Q: The target is a Microbacteriaceae glycosyltransferase: MPLKAIDRRRAQEPHAIAAISNFVRGRIKESWGRDSTVIYPPVDVEGFISPSDELSERDQKILDSLPDTFVLGASRFIPYKRLDLVIDMGIAADLDVVLAGDGPSLGDLQHKASEHPGRVTFVKHPSHALLRALYIRSLFYMFPPIEDFGIMPVEAMATGTPVVASAIGGASETVQHGTTGVLLEGFSPAELREAAQTVVTMDSAACVSRAWDFDRSSFAKEIRAWVGS

The starting minibinder is: MRVKIEFELDDEDFKVVVYRMGGIRVAYARPKGGKPYFYAALAFALFDDDEDDEEDEEDRERENELLKEVLKELLKQLKKR

Predicted structure:
């Protein structure tokens, strides 16, 4: 029996489907022909507002070595995360860039960084405490990829940090354009410059308020409503 | 599209299976010995990465921890019904 035939039967068994974003709901409808309810996944918002961990002496030295202002990119260093576009932001807006993470794209990103010489700093494998400090210290967090939800934009907003993100994908449902960040349809130098000029005017308190919409208690309420109806 | 069963979570009252279908990661919970109309599923696609990329083990572990948290809450609410 073909594997696809068994899988199609199993995909039709659920009475109700929840999707983690409108972006995913659309994919479920297109792929399965099924309706679904959107329930955004839980984010550890409290952990970024009231952290339980502290910066080590090594982490503090790293943080002290960074420029006073910078745009932050942070994720695994893999091609679809498009951290190269964060370097493009730094070039277009004349900003220092901090890239936090690690992964197989590191070499390619270091090569790309030569286009913005002396202005790109790499922070490898940041601890949770260091990542939180990077969000707080950054001018804004840039999240280029098209993802199904994008947890890190919510983490950034929880620290009061506005976000520049793609207008396509799950981050467009969490970042409020003109309030907690800027949603981009394209990444031309002019678009990047305008986004940088706009995003720095966003209110830190509005970012924190928005992040609370995605905390664990909000998720629990949505699941309870969905199951209990 | 391809389906891959990634792990099963065996609960006293529910069978939970996680698999990927069409780039969408799906957690599927049903009551053991339950009526057909009590099937529930949550569709998760937390990462759009290649599901077979071994270099993404760290991302897969993070996704799994989130999925376990989601499933814990889902099972809690299903048991109250």
């Amino acid at each position: 029996m073909p594997l696809k035939a068994i899988d199609r039967r199993r995909a039709q068994e659920p009475h109700a489907i929840a999707a983690i974003s409108n972006f995913v709901r659309g994919r479920i409808k297109e792929s399965w022909g099924r309706d679904s309810t959107v329930i955004y996944p839980p984010v550890d918002v409290e952990g970024f507002i009231s952290p339980s961990d502290e910066l080590s002496e090594r982490d503090q030295k790293i943080l002290d070595s960074l420029p006073d202002t910078f745009v932050l990119g942070a994720s695994r260093f893999i091609p679809y995360k498009r951290l190269d576009l964060v370097i493009d932001m730094g070039i277009a807006a004349d900003l220092d860039v901090v890239l936090a993470g690690d992964g197989p794209s590191l070499g390619d990103l270091q090569h790309k960084a030569s286009e913005h010489p002396g202005r790109v700093t790499f922070v490898k494998h940041p601890s949770h405490a260091l990542l939180r400090a990077l969000y707080i210290r950054s001018l804004f967090y840039m999240f280029p990829p098209i993802e199904d939800f994008g947890i890190m934009p919510v983490e950034a907003m929880a620290t009061g940090t506005p976000v520049v993100a793609s207008a396509i994908g799950g981050a467009s449902e969490t970042v409020q354009h003109g309030t907690t960040g800027v949603l981009l349809e394209g990444f031309s130098p002019a678009e990047l410059r305008e986004a940088a000029q706009t995003v720095v005017t966003m209110d830190s308190a509005a970012c924190v308020s928005r992040a609370w919409d995605f905390d664990r208690s909000s998720f629990a309420k949505e699941i309870r409503a969905w199951v209990g109806s | 599209m391809r389906v891959k069963i990634e792990f099963e979570l065996d609960d006293e009252d529910f069978k939970v299976v996680v698999y990927r279908m069409g780039g969408i990661r799906v957690a599927y919970a049903r009551p053991k010995g339950g009526k057909p109309y009590f099937y529930a599923a949550l569709a998760f696609a937390l990462f759009d990465d290649d599901e077979d990329d071994e270099e993404d083990e760290e991302d897969r572990e993070r996704e799994n921890e989130l999925l376990k948290e989601v499933l814990k809450e889902l099972l809690k609410q299903l048991k109250k019904r």

A: All structures and effects here are model predictions, untested by experiment.

Q: Can the A45Y variant out-bind the starting design in the predictions?

A: No, it ties. The binder's loop residue A45 only grazes target V24, R27 and D148, and tyrosine merely brushes D148. The ring seems to find little to grip, so the start remains the current lead.

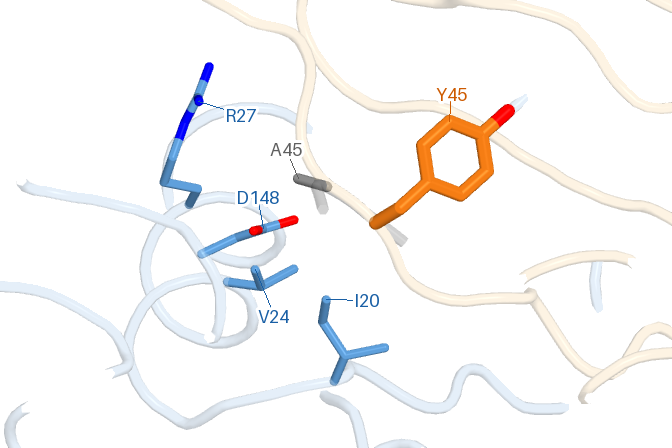
Binder swap A45Y near target I20, V24, R27 and D148, with the old side chain gray, the new one orange and target residues blue. These views use one predicted model apiece and draw its polar contacts as dashes; the text follows the consensus of the predictions, so the two can differ.

Q: True or false: E73L weakens predicted binding.

A: True, it becomes weaker. E73, on the binder's helix, rests against target F219, A220 and I223. Leucine might seem suited to those hydrophobic neighbors, yet the variant has no reliable docked position. The contacts don't explain why.

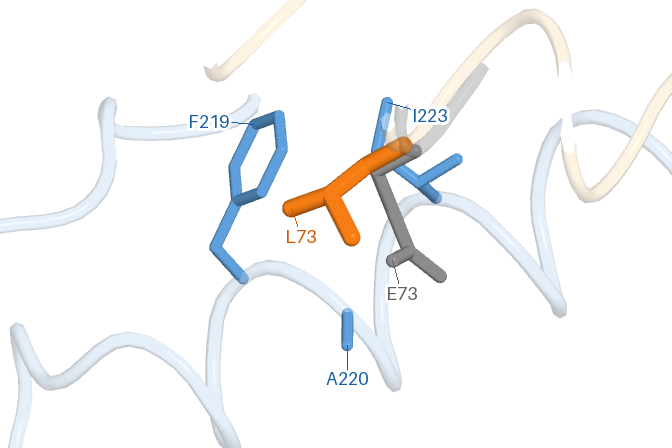
E73L with target F219, A220 and I223.

Q: How does modelled binding shift, if at all, with Y37S?

A: It doesn't shift appreciably. The binder's strand residue Y37 leans on target H15, whereas serine makes no lasting contact and the binder repositions. The ring appears dispensable at this stage.

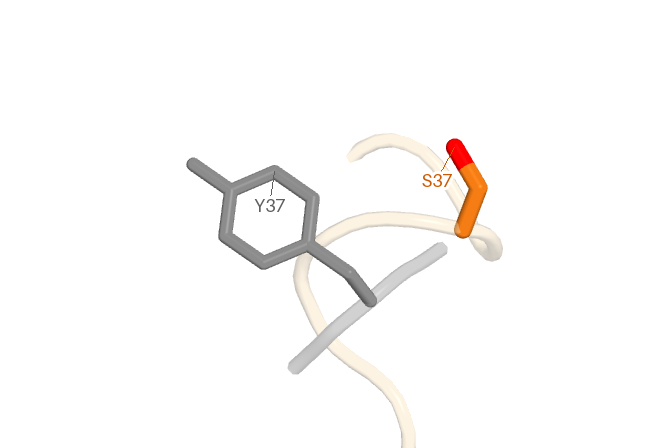
Y37S, with the old binder overlaid on the new pose.

Q: What's your estimate for P36F with D49E: stronger, weaker or preserved binding?

A: Preserved, by this estimate. Both sit in binder loops. P36 only skims target H15, and F36, D49 and E49 have no steady partners. The pose moves without a clear benefit.

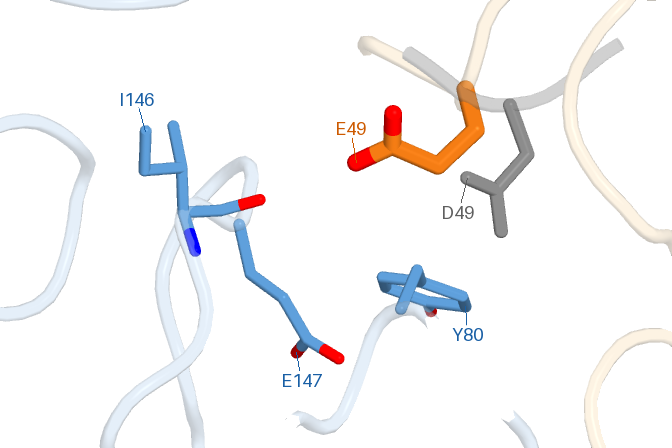
D49E near target Y80, I146 and E147, with the old binder overlaid on the new pose.

Q: Rate D56N in the model: helps, hurts or neutral?

A: Neutral. The binder's loop aspartate lightly touches target R76 and I78, and asparagine only grazes I78. With so little contact, the charge probably contributes little in this pose.

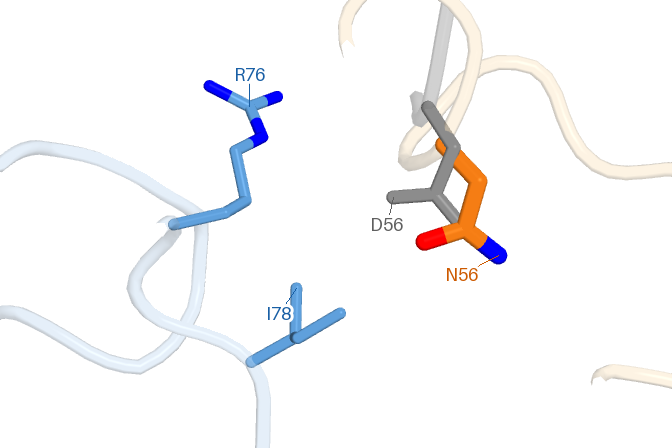
D56N with target R76 and I78.

Q: Is predicted binding lower or higher after D59F?

A: Neither; essentially the same. This binder helix position loses its salt bridge to target R76, but phenylalanine still lies against that arginine. Binder Y39 also gains a backbone hydrogen bond to target A16, perhaps compensating. The start is still the current lead.

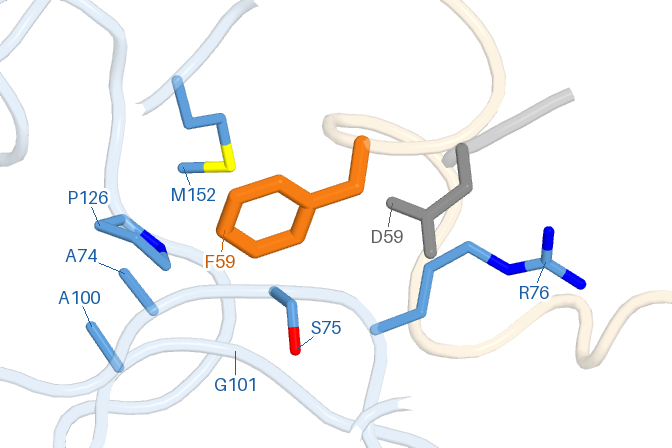
D59F near target S75, R76 and M152, with the old binder overlaid on the new pose.

Q: Is the variant with M21I and D59E expected to out-bind the current lead?

A: Yes, and it becomes the current lead. On a binder strand, I21 keeps methionine's contacts with target D7 and W32, exchanging A11 for R10. The longer E59 packs against target R76 and I78 and moves its salt bridge from R76 to K81, despite approaching the like-charged E147. Binder Y28 also hydrogen-bonds to target R10's backbone. Neither swap can be credited alone.

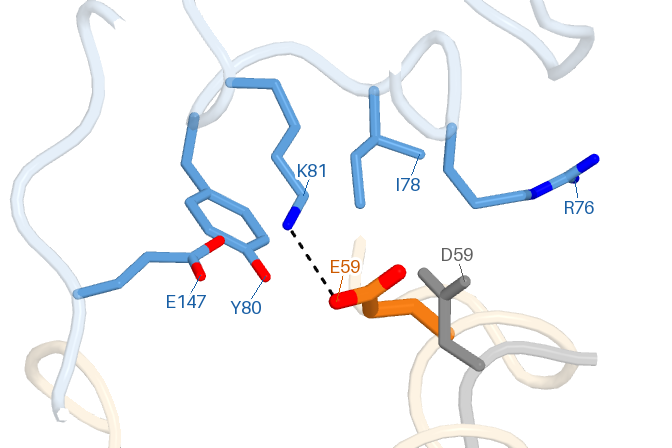
D59E with target R76, I78, Y80, K81 and E147.

Q: True or false: K35D makes this a weaker binder in the model.

A: True, it becomes weaker. Neither lysine nor aspartate in this binder loop holds a steady target contact, so the contacts leave the cost of reversing the charge unexplained.

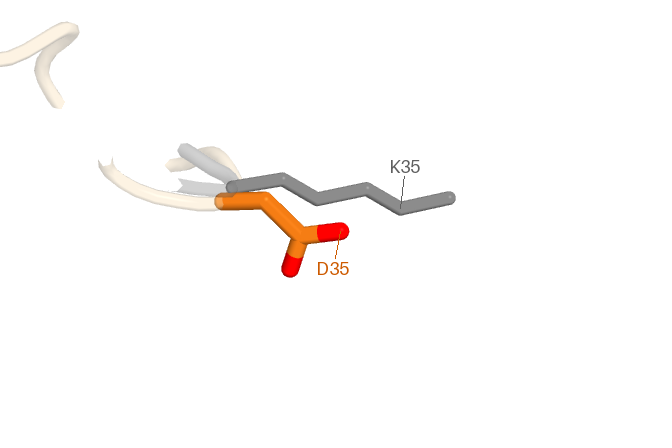
Close-up of binder swap K35D.

Q: How does computed binding shift when K35D comes with A40V?

A: It shifts downward. Binder position 35 again lacks a partner. On the strand, valine touches target W226 just as alanine does, while binder L74 loses that tryptophan. Since K35D hurts alone, valine need not be responsible. Neither swap is kept.

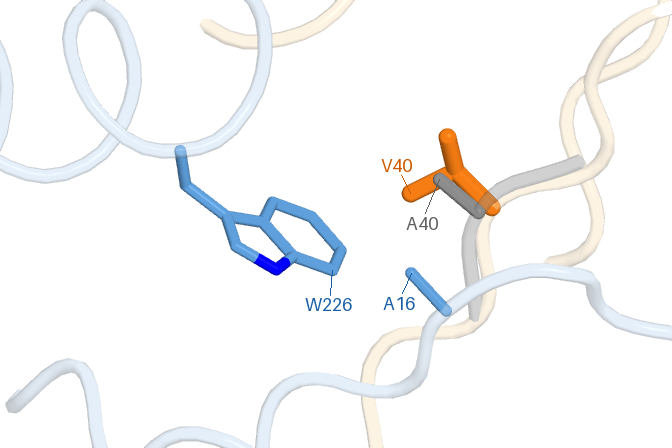
A40V with target A16 and W226.

Q: Would you estimate that L42G with A43L strengthens, weakens or preserves binding?

A: Strengthens, by this estimate, making this the current lead. In this binder loop, L42 packs against target A18 and W226, while A43 pairs backbones with target A18 and touches I28. After the swaps the binder settles differently: G42's backbone hydrogen-bonds to target D148, and L43 rests on target E147.

The neighboring binder strand now pairs with target A16, A18 and I20 through F38 and A40, though binder I21, I24 and Y28 lose contacts. The gain may come from this whole rearrangement.

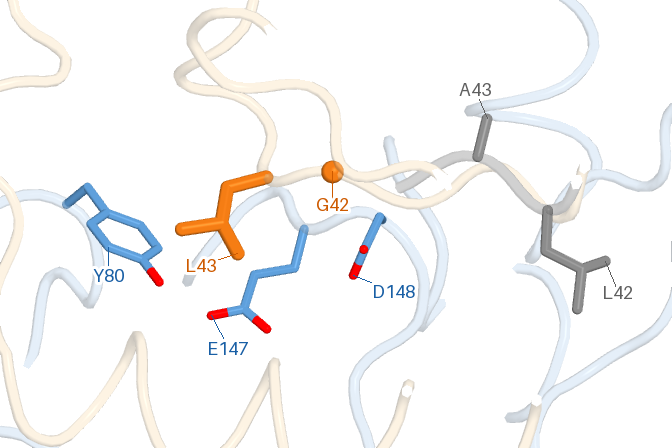
L42G and A43L near target Y80, E147 and D148, with the old binder overlaid on the new pose.

Q: Rate F38P with A41V for predicted binding: helps, hurts or neutral?

A: Hurts, badly. Binder F38 packs against target R10, P14 and I17 and pairs backbones with A16 and A18; proline only grazes target E13 and H15. As the pose moves, binder position 41 exchanges target I20 for W226. Proline lacks a backbone NH and plausibly disrupts strand pairing, though valine may share the blame.

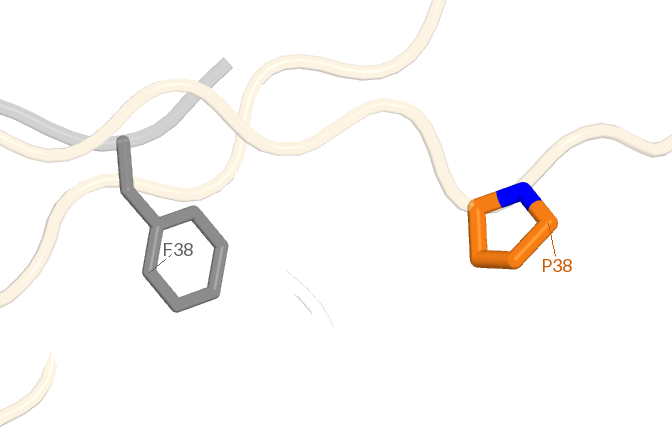
F38P, with the old binder overlaid on the new pose.

Q: Is modelled binding lower or higher after A40V alone?

A: Higher, and this is now the current lead. Valine keeps alanine's backbone bonds to target A18 and I20 and its contact with I28, and also reaches W32. Its branched side chain suits a strand and probably fills this hydrophobic patch better. The earlier A40V variant carried K35D and faced target W226 instead.

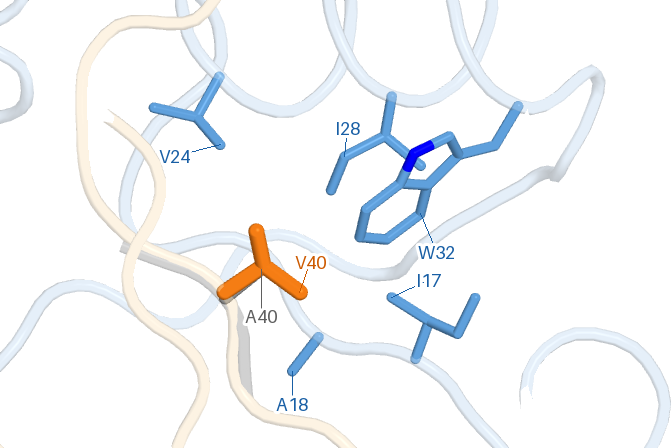
A40V with target I17, A18, V24, I28 and W32.

Q: Can D56E out-bind the current lead, by prediction?

A: No, it falls far short. Binder D56 now forms a salt bridge with target R76 and touches I78. Glutamate holds neither, and binder E59 loses its packing on both. Length seems to matter here, even with the charge unchanged. The earlier tie with asparagine came before this bridge formed.

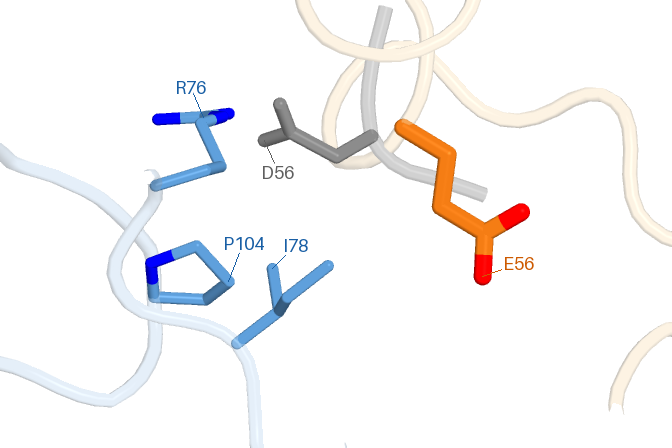
D56E with target R76, I78 and P104.

Q: True or false: P36I with Y37G weakens computed binding.

A: True, it becomes much weaker. Binder P36 touches target P14 and bonds to H15's backbone, while Y37 now spans target H15, A16, W226 and V227. The variant finds no dependable pose. Losing the ring and loosening the backbone could both contribute; Y37S was tolerated when tyrosine did less.

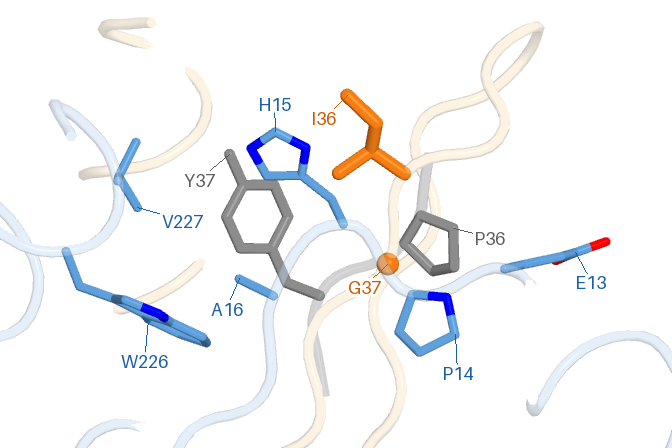
P36I and Y37G near target P14, H15, A16, W226 and V227, with the variant overlaid on the earlier pose.

Q: How does predicted binding shift with E58D?

A: It shifts downward. The shorter acid on the binder's helix keeps the packing and salt bridge with target R76, but binder D56 and E59 lose target I78. Holding the bridge with less reach may pull those neighbors out of place.

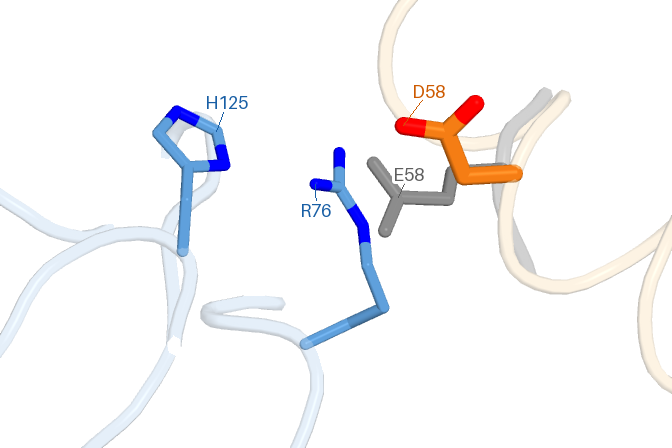
E58D with target R76 and H125.

Q: What's your estimate for G42A: stronger, weaker or preserved binding?

A: Much weaker, by this estimate. The binder glycine's backbone bonds to target D148, but with alanine the model cannot place the binder reliably. This pose may need a backbone bend or close fit that only glycine allows.

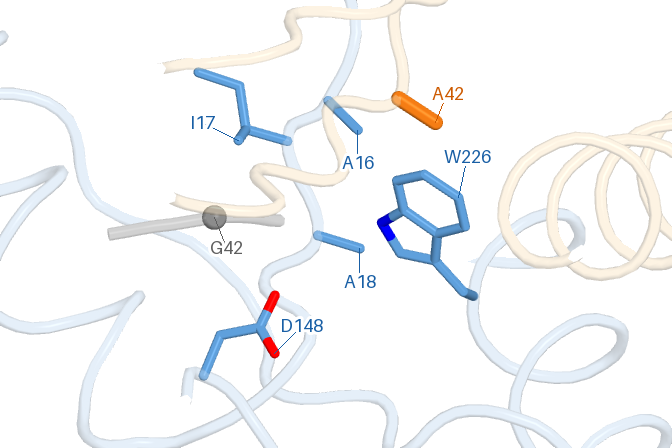
G42A near target A18, D148 and W226, with the variant overlaid on the earlier pose.

Q: Rate Y37Q with E69T in the model: helps, hurts or neutral?

A: Hurts, considerably. Glutamine keeps none of tyrosine's steady target contacts. On the binder's helix, E69 packs against target P42 and forms a salt bridge with R216, whereas the short, uncharged threonine only skims both. The pose moves, and binder F38 loses its backbone bond to target A16. Either swap could be responsible.

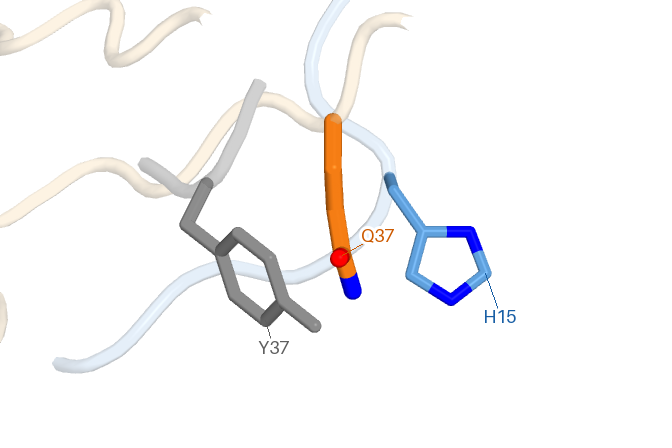
Y37Q near target H15, with the old binder overlaid on the new pose.

Q: Is expected binding lower or higher after E58V?

A: Far lower. Valine cannot form glutamate's salt bridge with target R76 and makes no lasting contact. The binder moves, and its D56 and E59 again lose target I78. Together with E58D, this suggests that both charge and reach matter.

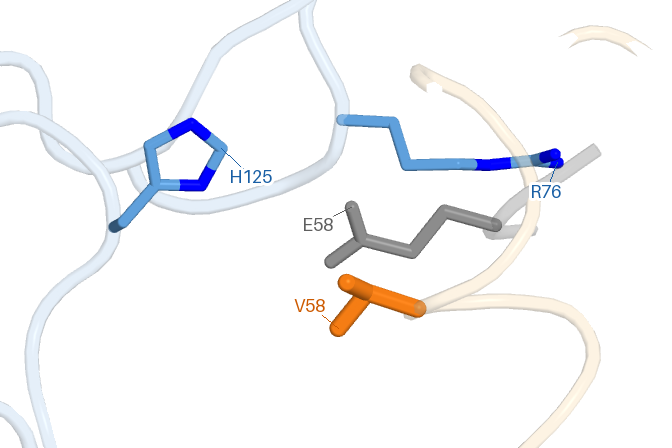
E58V with target R76 and H125.

Q: Which design comes out best?

A: The one carrying M21I, A40V, L42G, A43L and D59E. It is predicted to bind far better than the start, with a confidently modelled interface: MRVKIEFELDDEDFKVVVYRIGGIRVAYARPKGGKPYFYVAGLFALFDDDEDDEEDEEERERENELLKEVLKELLKQLKKR

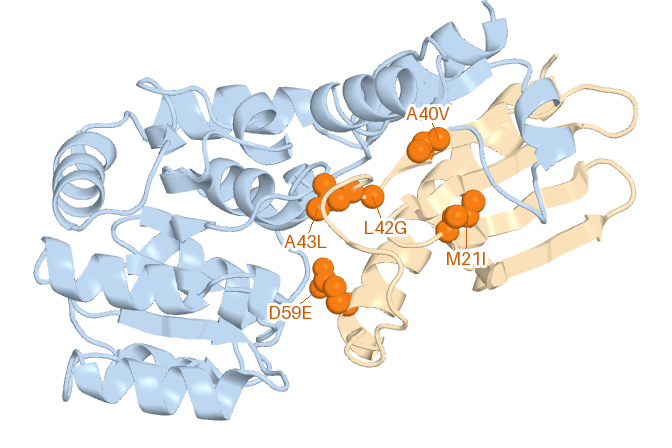
The final complex, with the target pale blue, the binder pale orange and side chains that differ from the start as orange spheres.

Q: What does this target want from a binder?

A: The predictions favor a strand whose positions 38 and 40 pair with target A16, A18 and I20. It carries aromatic Y37 and F38, with a compact hydrophobic V40 against target I28 and W32. Glycine at binder position 42 lets the following loop meet target D148, with L43 alongside.

Around target R76, I78 and K81, the model prefers acids of particular lengths: binder D56, E58 and, less certainly, E59. Along the binder's helix, L66, V70 and L74 cover target I151, F219 and W226, while E69 pairs with target R216 and E73 lies against target F219 and I223.

In the binder, the predictions argue against aspartate at 35, leucine at 73, even alanine at 42, lengthening D56, and shortening or neutralizing E58. Proline at 38 and losing the ring at 37 also look risky in the final pose, though that evidence comes from paired swaps.